Side-chain replacements in a minibinder against a crustacean ADF-H domain

The target, an ADF-H domain-containing protein from Eumalacostraca, has the sequence: MAMGIEISSLGVDFLKVDPTKQCVIIEDELSDIADVDELRESIPATQPRFVLLSWRINHSDGRVSYPMAFIYTTPRDCVPKLQMMYSGSYNHLIAECGLTKVFQIRELEELDEEWINSHLA

The starting design, a minibinder of 78 residues, has the sequence: EDFEEEFRKIFLEFLDEAERSHDTDFDSDEIRFLRNLAESGVFDFDGFFKEGFDLDGKSMEEQKEDFKDFLRENFFDD

Structure prediction before any mutation:
Amino acid sequence: MAMGIEISSLGVDFLKVDPTKQCVIIEDELSDIADVDELRESIPATQPRFVLLSWRINHSDGRVSYPMAFIYTTPRDCVPKLQMMYSGSYNHLIAECGLTKVFQIRELEELDEEWINSHLA
Amino acid sequence: EDFEEEFRKIFLEFLDEAERSHDTDFDSDEIRFLRNLAESGVFDFDGFFKEGFDLDGKSMEEQKEDFKDFLRENFFDD
Repeated sequence: MAMGIEISSLGVDFLKVDPTKQCVIIEDELSDIADVDELRESIPATQPRFVLLSWRINHSDGRVSYPMAFIYTTPRDCVPKLQMMYSGSYNHLIAECGLTKVFQIRELEELDEEWINSHLA
Repeated sequence: EDFEEEFRKIFLEFLDEAERSHDTDFDSDEIRFLRNLAESGVFDFDGFFKEGFDLDGKSMEEQKEDFKDFLRENFFDD
């Protein structure tokens, strides 16, 4: 049986393409996100984003881990101009971040507690 | 695929046309951003196609034509 995992973020960075600056910038940084539902509600429903996530997981054996993940969100109704800019930047960013846990989410409803446990635990 | 260079050429030519056009949906900063990605060789066309195209069962020539049509339809306003 999966433990009742108490999920809390240590930090979430929302990244955005900024054509004026010609780079990807940190749009927003959040701490104290209480649960996965709050995280999902913080992600724009109609625009793509890159999300850098540090998440605390308490394992059933007493270990605590702090996995980091890169999540590329691509809601289905994104404007083609934005899709082009984010998709064009994707592989470069994951190479620069050096993270091994890299995911793409097309339906924000996929991002729930089970998803976190399956991919980050 | 050897076609990555062909798609890059198509894309760069289109950005040149968009830069000359008064009816484009892109501003100059956006065009410059995309051009730099394409010229550096890091533009992820495979990721882009997964976002907006159904590639199943299509030949490479069909994919190139779909890409050209997508660019024309989405970059220029009438």

The site centres on a helical stretch of the target that presents Lys81, Met84, Met85, Gly88, Asn91 and His92, beside a strand-and-loop region bearing Val17, Pro19, Thr20 and Gln22. The binder's second helix spans both parts. All structures and binding outcomes described here are predicted, and none is measured. Each mutant is compared with its parent, the best design at that point.

1. The first replacement is phenylalanine 33 to isoleucine, in the binder's second helix. Phe33 rests against the target's Val17, Gln22 and Met85, with a backbone hydrogen bond to Gln22. Predicted binding after the replacement is much weaker, and the parent stays. The mutant cannot be placed reliably on the target, which suggests that a shorter, branched side chain is a poor substitute for the broad ring.

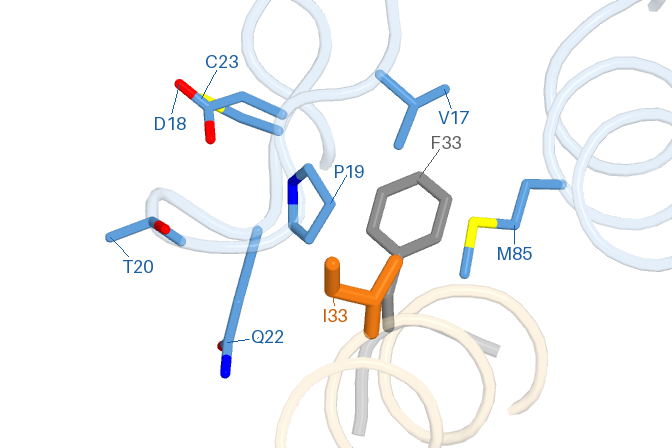
Phenylalanine 33 to isoleucine near the target's Val17, Gln22 and Met85, with the old side chain gray, the new one orange and target residues blue. Throughout, dashed lines are the polar contacts of just the one model drawn; only those that persist from model to model count as bonds in the text.

2. In the third helix, the mutant changes glycine 52 to lysine, where the glycine has no lasting target contact. The prediction improves relative to the parent, and Lys52 is carried forward. It hydrogen-bonds to the target's Gln83, while the binder's Val42 gains a backbone hydrogen bond to the target's Asn91. These bonds may help, but removing a flexible glycine may also simply steady the helix.

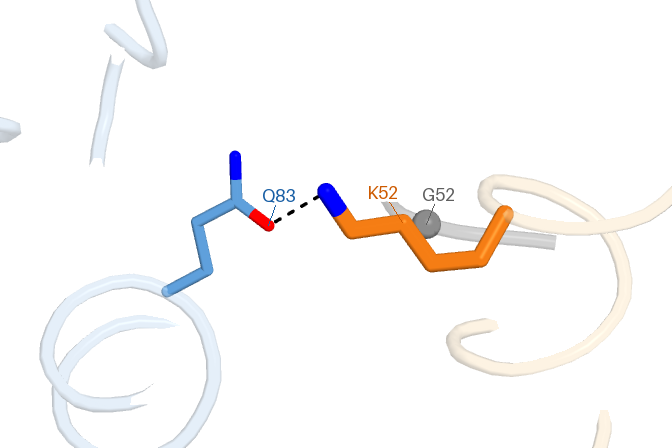
Glycine 52 to lysine, with the target's Gln83.

3. The next replacement is aspartate 44 to glycine, at a loop position that only grazes the target's Asn91. Once it is introduced, the design is predicted to bind neither more nor less tightly, and the parent is kept. Gly44 grazes the same residue, so the carboxylate appears dispensable.

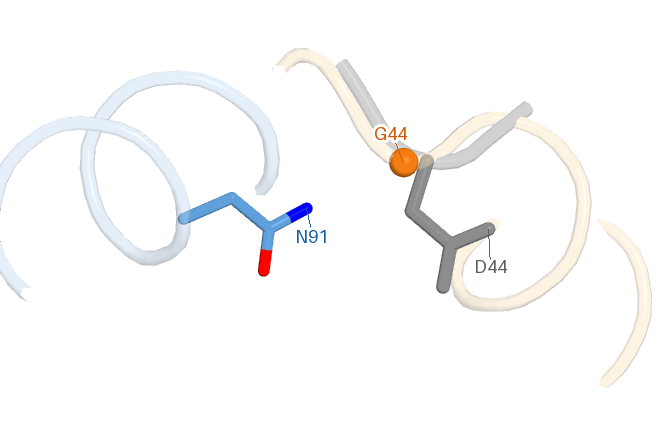
Aspartate 44 to glycine, with the target's Asn91.

4. This mutant changes glutamate 30 to leucine in the second helix. Glu30 lies against the target's Pro19, Lys81 and Met85 and forms a salt bridge with Lys81. The computed result is a large setback, and leucine is rejected. No dependable bound arrangement emerges. Leucine offers nonpolar surface but cannot pair with the lysine's charge, a likely cause of the loss.

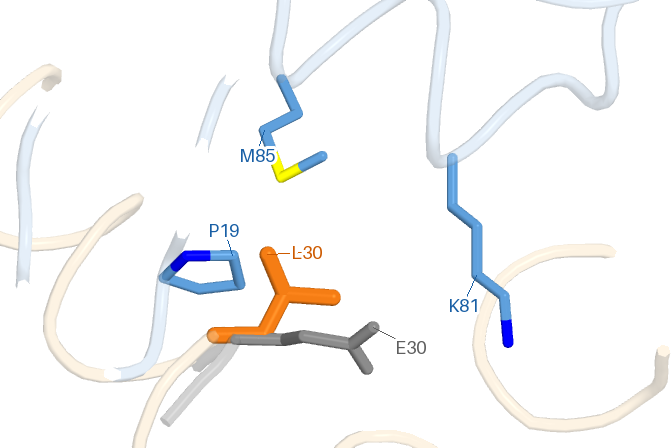
Glutamate 30 to leucine, with the target's Pro19, Lys81 and Met85.

5. Three replacements come together: phenylalanine 26 to leucine, valine 42 to tyrosine and phenylalanine 75 to leucine. On the target, loop residue Phe26 touches Lys81, loop residue Val42 touches His92 and bonds to Asn91 through the backbone, and Phe75 of the fourth helix covers Pro80, Lys81 and Met84. Predicted binding is stronger, and all three enter the parent. Tyr42 keeps the backbone bond and packs against both Asn91 and His92, whereas each leucine touches only Lys81. The tyrosine's wider coverage is a plausible benefit, although no single replacement can be credited.

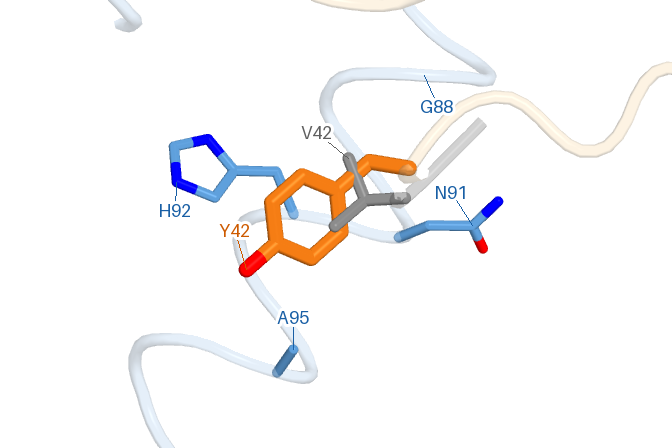
Valine 42 to tyrosine, with the target's Gly88, Asn91, His92 and Ala95.

6. The replacement lysine 52 to glutamine alters the residue that hydrogen-bonds to the target's Gln83. The prediction is essentially unchanged, and lysine remains. Gln52 makes only marginal contact with Gln83, and the binder's Phe70 leaves the target's Pro80. Neither the charge nor the hydrogen bond seems essential, which fits the idea that either residue supports the helix better than glycine.

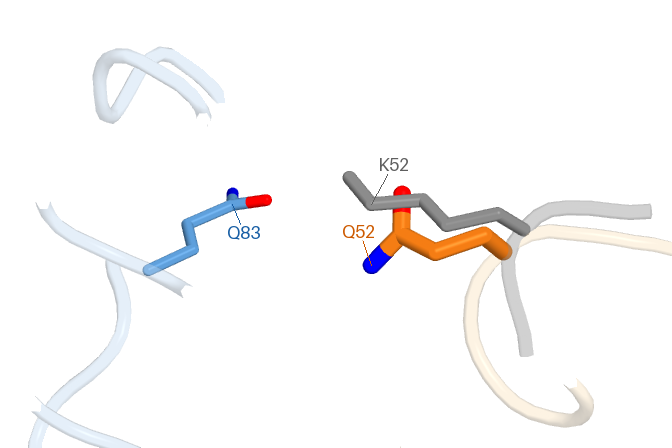
Lysine 52 to glutamine, with the target's Gln83.

7. In the fourth helix, the mutant changes methionine 60 to leucine at a position with no persistent target contact. With leucine in place, modelled binding is about as tight as before, and the parent stands. Leu60 also stays clear of the target, so this conservative exchange probably leaves the interface alone.

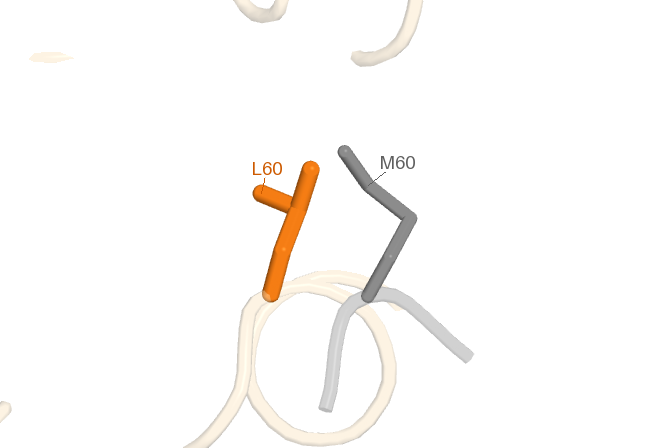
Methionine 60 to leucine, with no target residue near enough to be drawn.

8. The replacement here is aspartate 29 to serine, in the second helix. Asp29 packs against the target's Pro19 and Thr20, hydrogen-bonds to Thr20 and makes a backbone hydrogen bond to Gln22. The computed effect is neutral, and aspartate is retained. Ser29 preserves the Pro19 contact and the backbone bond but loses Thr20, which evidently contributes little here.

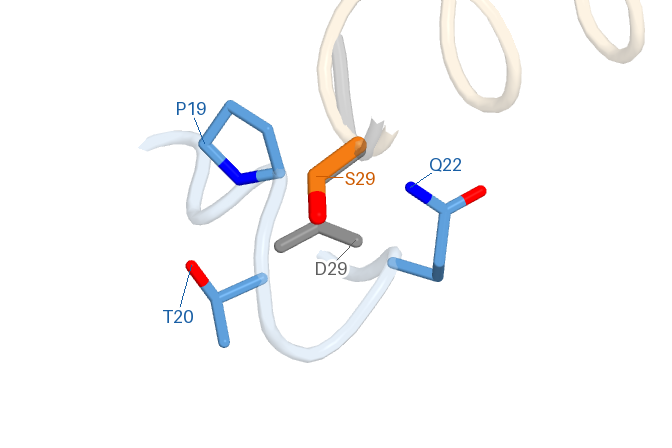
Aspartate 29 to serine, with the target's Pro19, Thr20 and Gln22.

9. This mutant combines aspartate 44 to glycine, phenylalanine 48 to glutamate and phenylalanine 70 to tyrosine. Asp44 skims the target's Asn91, Phe48 of the third helix lies on its Gln83 and Met84, and Phe70 of the fourth touches its Pro80. Predicted binding is weaker, and none is kept. Gly44 still skims Asn91, Glu48 trades its packing for a salt bridge with the target's Arg106, and Tyr70 shifts to Met84. The binder's Leu75 also reaches Met84, while its Leu37 loses the target's Met85. Since Gly44 alone was neutral, suspicion falls on the other two replacements.

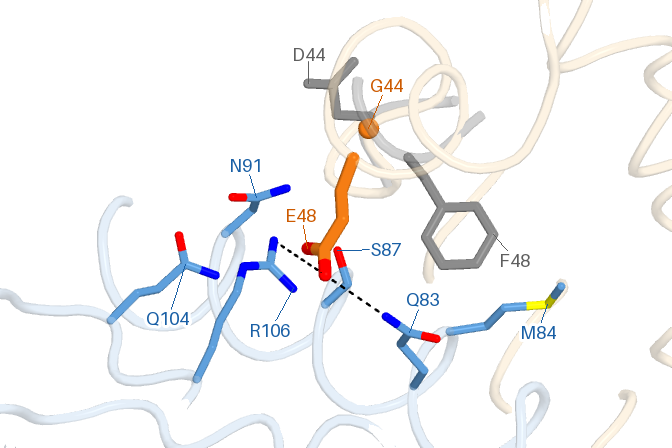
Phenylalanine 48 to glutamate and aspartate 44 to glycine, with the target's Gln83, Met84, Asn91 and Arg106.

10. Two replacements are paired: phenylalanine 45 to leucine in the third helix and phenylalanine 76 to isoleucine in the terminal loop. Neither ring touches the target consistently. The prediction improves on the parent, and both are adopted. Leu45 just brushes the target's Met84, Ile76 remains out of contact, and the binder's Phe70 loses the target's Pro80. These contacts do not explain the gain, which may arise within the binder's own fold.

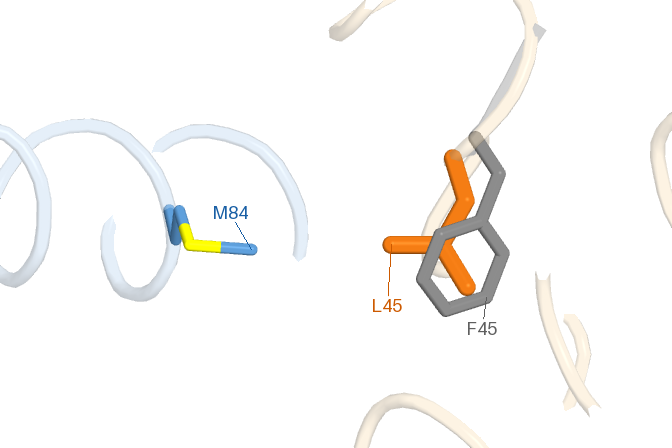
Phenylalanine 45 to leucine, with the target's Met84.

11. The replacement phenylalanine 48 to glutamate is now made alone, removing the ring that lies on the target's Gln83 and Met84. Once it is introduced, the design becomes a weaker predicted binder, so Phe48 stays. Glu48 packs against and hydrogen-bonds to the target's Ser87, and the binder's Phe70 meets Met84. As in mutant 9, a new polar contact apparently fails to repay the loss of nonpolar cover.

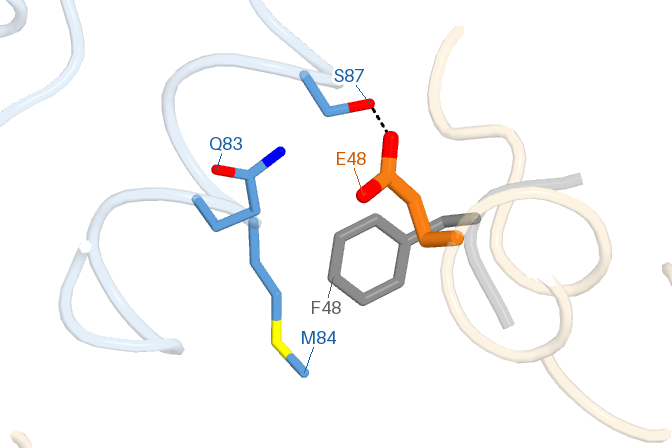
Phenylalanine 48 to glutamate, with the target's Gln83, Met84 and Ser87.

12. The mutant changes aspartate 44 to leucine, at the loop position lightly touching the target's Asn91. The computed result is a setback, and the parent is retained. Leu44 packs against the target's Met84 and Ser87, but the binder's Tyr42 loses its backbone bond to Asn91 and its Phe43 leaves the target's Gly88. Given that glycine is tolerated, the likely fault is a bulky nonpolar group pulling the loop out of position.

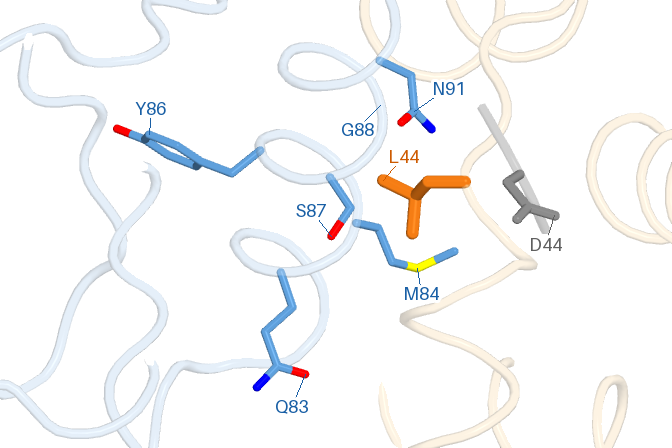
Aspartate 44 to leucine, with the target's Met84, Ser87, Gly88 and Asn91.

13. The replacement is phenylalanine 33 to threonine. In this parent the ring touches the target's Val17, Pro19, Gln22 and Met85, alongside the backbone bond to Gln22. Predicted binding is weaker, and threonine is discarded. Thr33 touches Met85 and hydrogen-bonds to Gln22, as the binder's Asn36 now does too, but Val17 and Pro19 lose their contact with this position. Like isoleucine, it seems unable to span the patch.

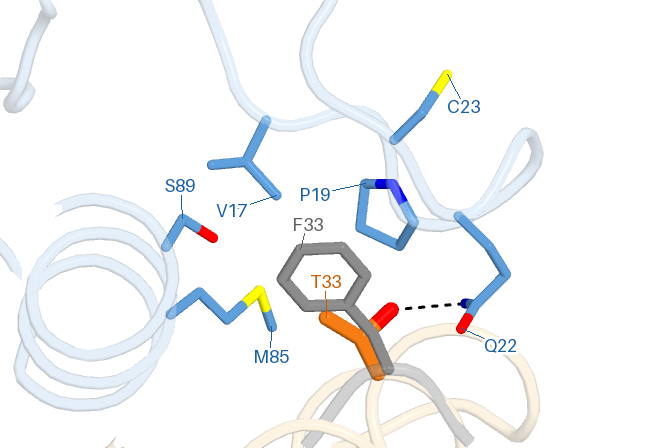
Phenylalanine 33 to threonine, with the target's Val17, Pro19, Gln22 and Met85.

14. This mutant carries aspartate 25 to tryptophan, aspartate 29 to threonine and phenylalanine 48 to glutamine. Loop residue Asp25 has a backbone hydrogen bond to the target's Lys81, Asp29 engages its Pro19, Thr20 and Gln22, and Phe48 covers its Gln83 and Met84. The prediction is greatly weakened relative to the parent, which stays. Trp25 keeps the backbone bond, Thr29 loses only the hydrogen bond to Thr20, and Gln48 scarcely reaches the target's Ser87. Losing Phe48 probably contributes, but the other two replacements may share the cost.

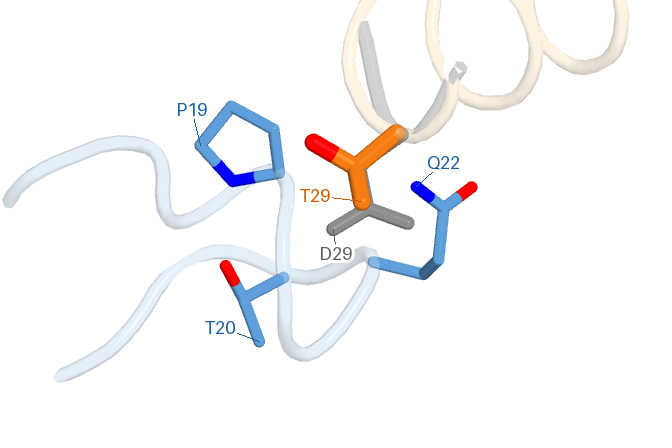
Aspartate 29 to threonine, with the target's Pro19, Thr20 and Gln22.

15. The replacement phenylalanine 33 to histidine exchanges the ring that spans the target's Val17, Pro19, Gln22 and Met85. With histidine, the design is expected to bind less tightly, and Phe33 is kept. His33 retains the first three contacts and the backbone bond but loses Met85, while the binder's Asn36 gains a hydrogen bond to Gln22. Taken together, the three substitutes suggest that the position needs a ring both large and nonpolar.

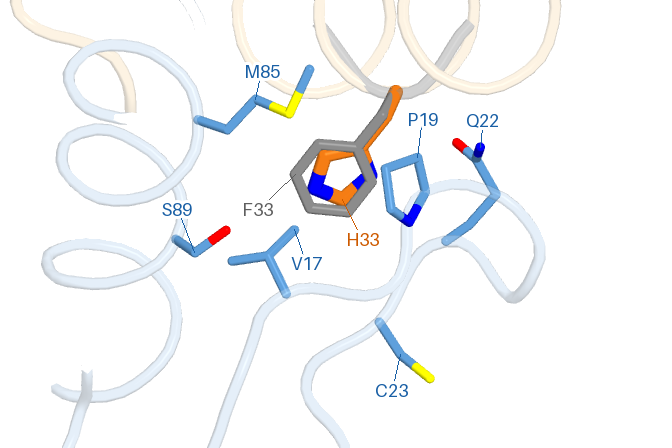
Phenylalanine 33 to histidine, with the target's Val17, Pro19, Gln22 and Met85.

16. The mutant changes aspartate 25 to leucine, where the only target contact is a backbone hydrogen bond to Lys81. The computed result is an improvement, and Leu25 joins the parent. The backbone bond persists, and the binder's Tyr42 gains a hydrogen bond to the target's Glu96. Leucine adds no contact of its own, so any benefit is probably indirect, perhaps through the shape of the loop.

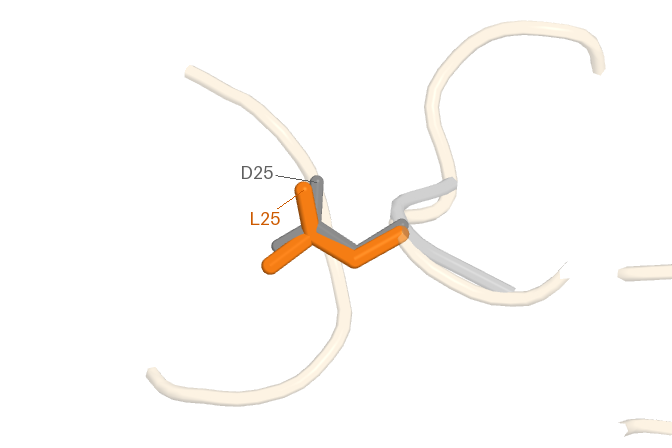
Aspartate 25 to leucine, with no target residue near enough to be drawn.

17. In the second helix, the replacement leucine 37 to valine shortens a side chain lying on the target's Met85 and Gly88. Predicted binding is about the same, and leucine remains. Val37 keeps only Gly88, while the binder's Phe43 gains the target's Ser87 and its Tyr42 loses the bond to Glu96. The position seems to tolerate a smaller nonpolar residue, and the Glu96 bond appears inessential.

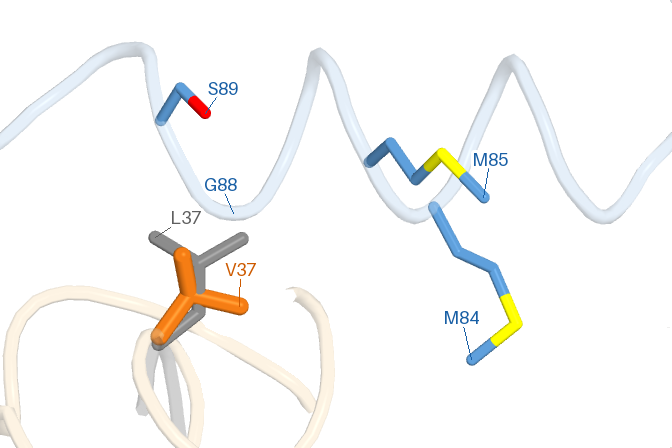
Leucine 37 to valine, with the target's Met84, Met85, Gly88 and Ser89.

The best design overall is mutant 16, which carries Leu25, Leu26, Tyr42, Leu45, Lys52, Leu75 and Ile76. It is predicted to bind far better than the starting design, and its interface is modelled with confidence.

Its sequence is: EDFEEEFRKIFLEFLDEAERSHDTLLDSDEIRFLRNLAESGYFDLDGFFKEKFDLDGKSMEEQKEDFKDFLRENLIDD

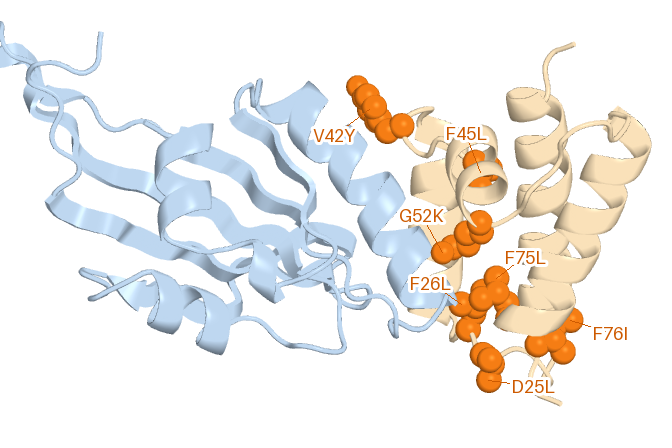
The final complex, with the target pale blue, the binder pale orange and side chains that differ from the start shown as orange spheres.

The predictions favor a binder that covers the target's Met84 and Met85 with nonpolar side chains and answers its Lys81 with a negative charge. Three binder positions stand out: a phenylalanine at 33 bridging Val17, Gln22 and Met85, a glutamate at 30 pairing with Lys81, and a phenylalanine at 48 over Gln83 and Met84. The binder's Phe11, Leu34, Leu37 and Phe43 complete the nonpolar face, although only Leu37 was varied. Tyrosine at 42 fits beside the target's Asn91 and His92, with support only from a combined mutant. Leucine at 25 and lysine or glutamine at 52 are also favored, and positions 29, 37 and 60 accept modest changes.

The predictions argue against smaller or more polar residues at binder position 33, loss of the acid at 30, polar residues at 48 and a bulky nonpolar residue at 44. At this site, an added hydrogen bond or salt bridge does not appear to compensate for lost packing on the target's two methionines.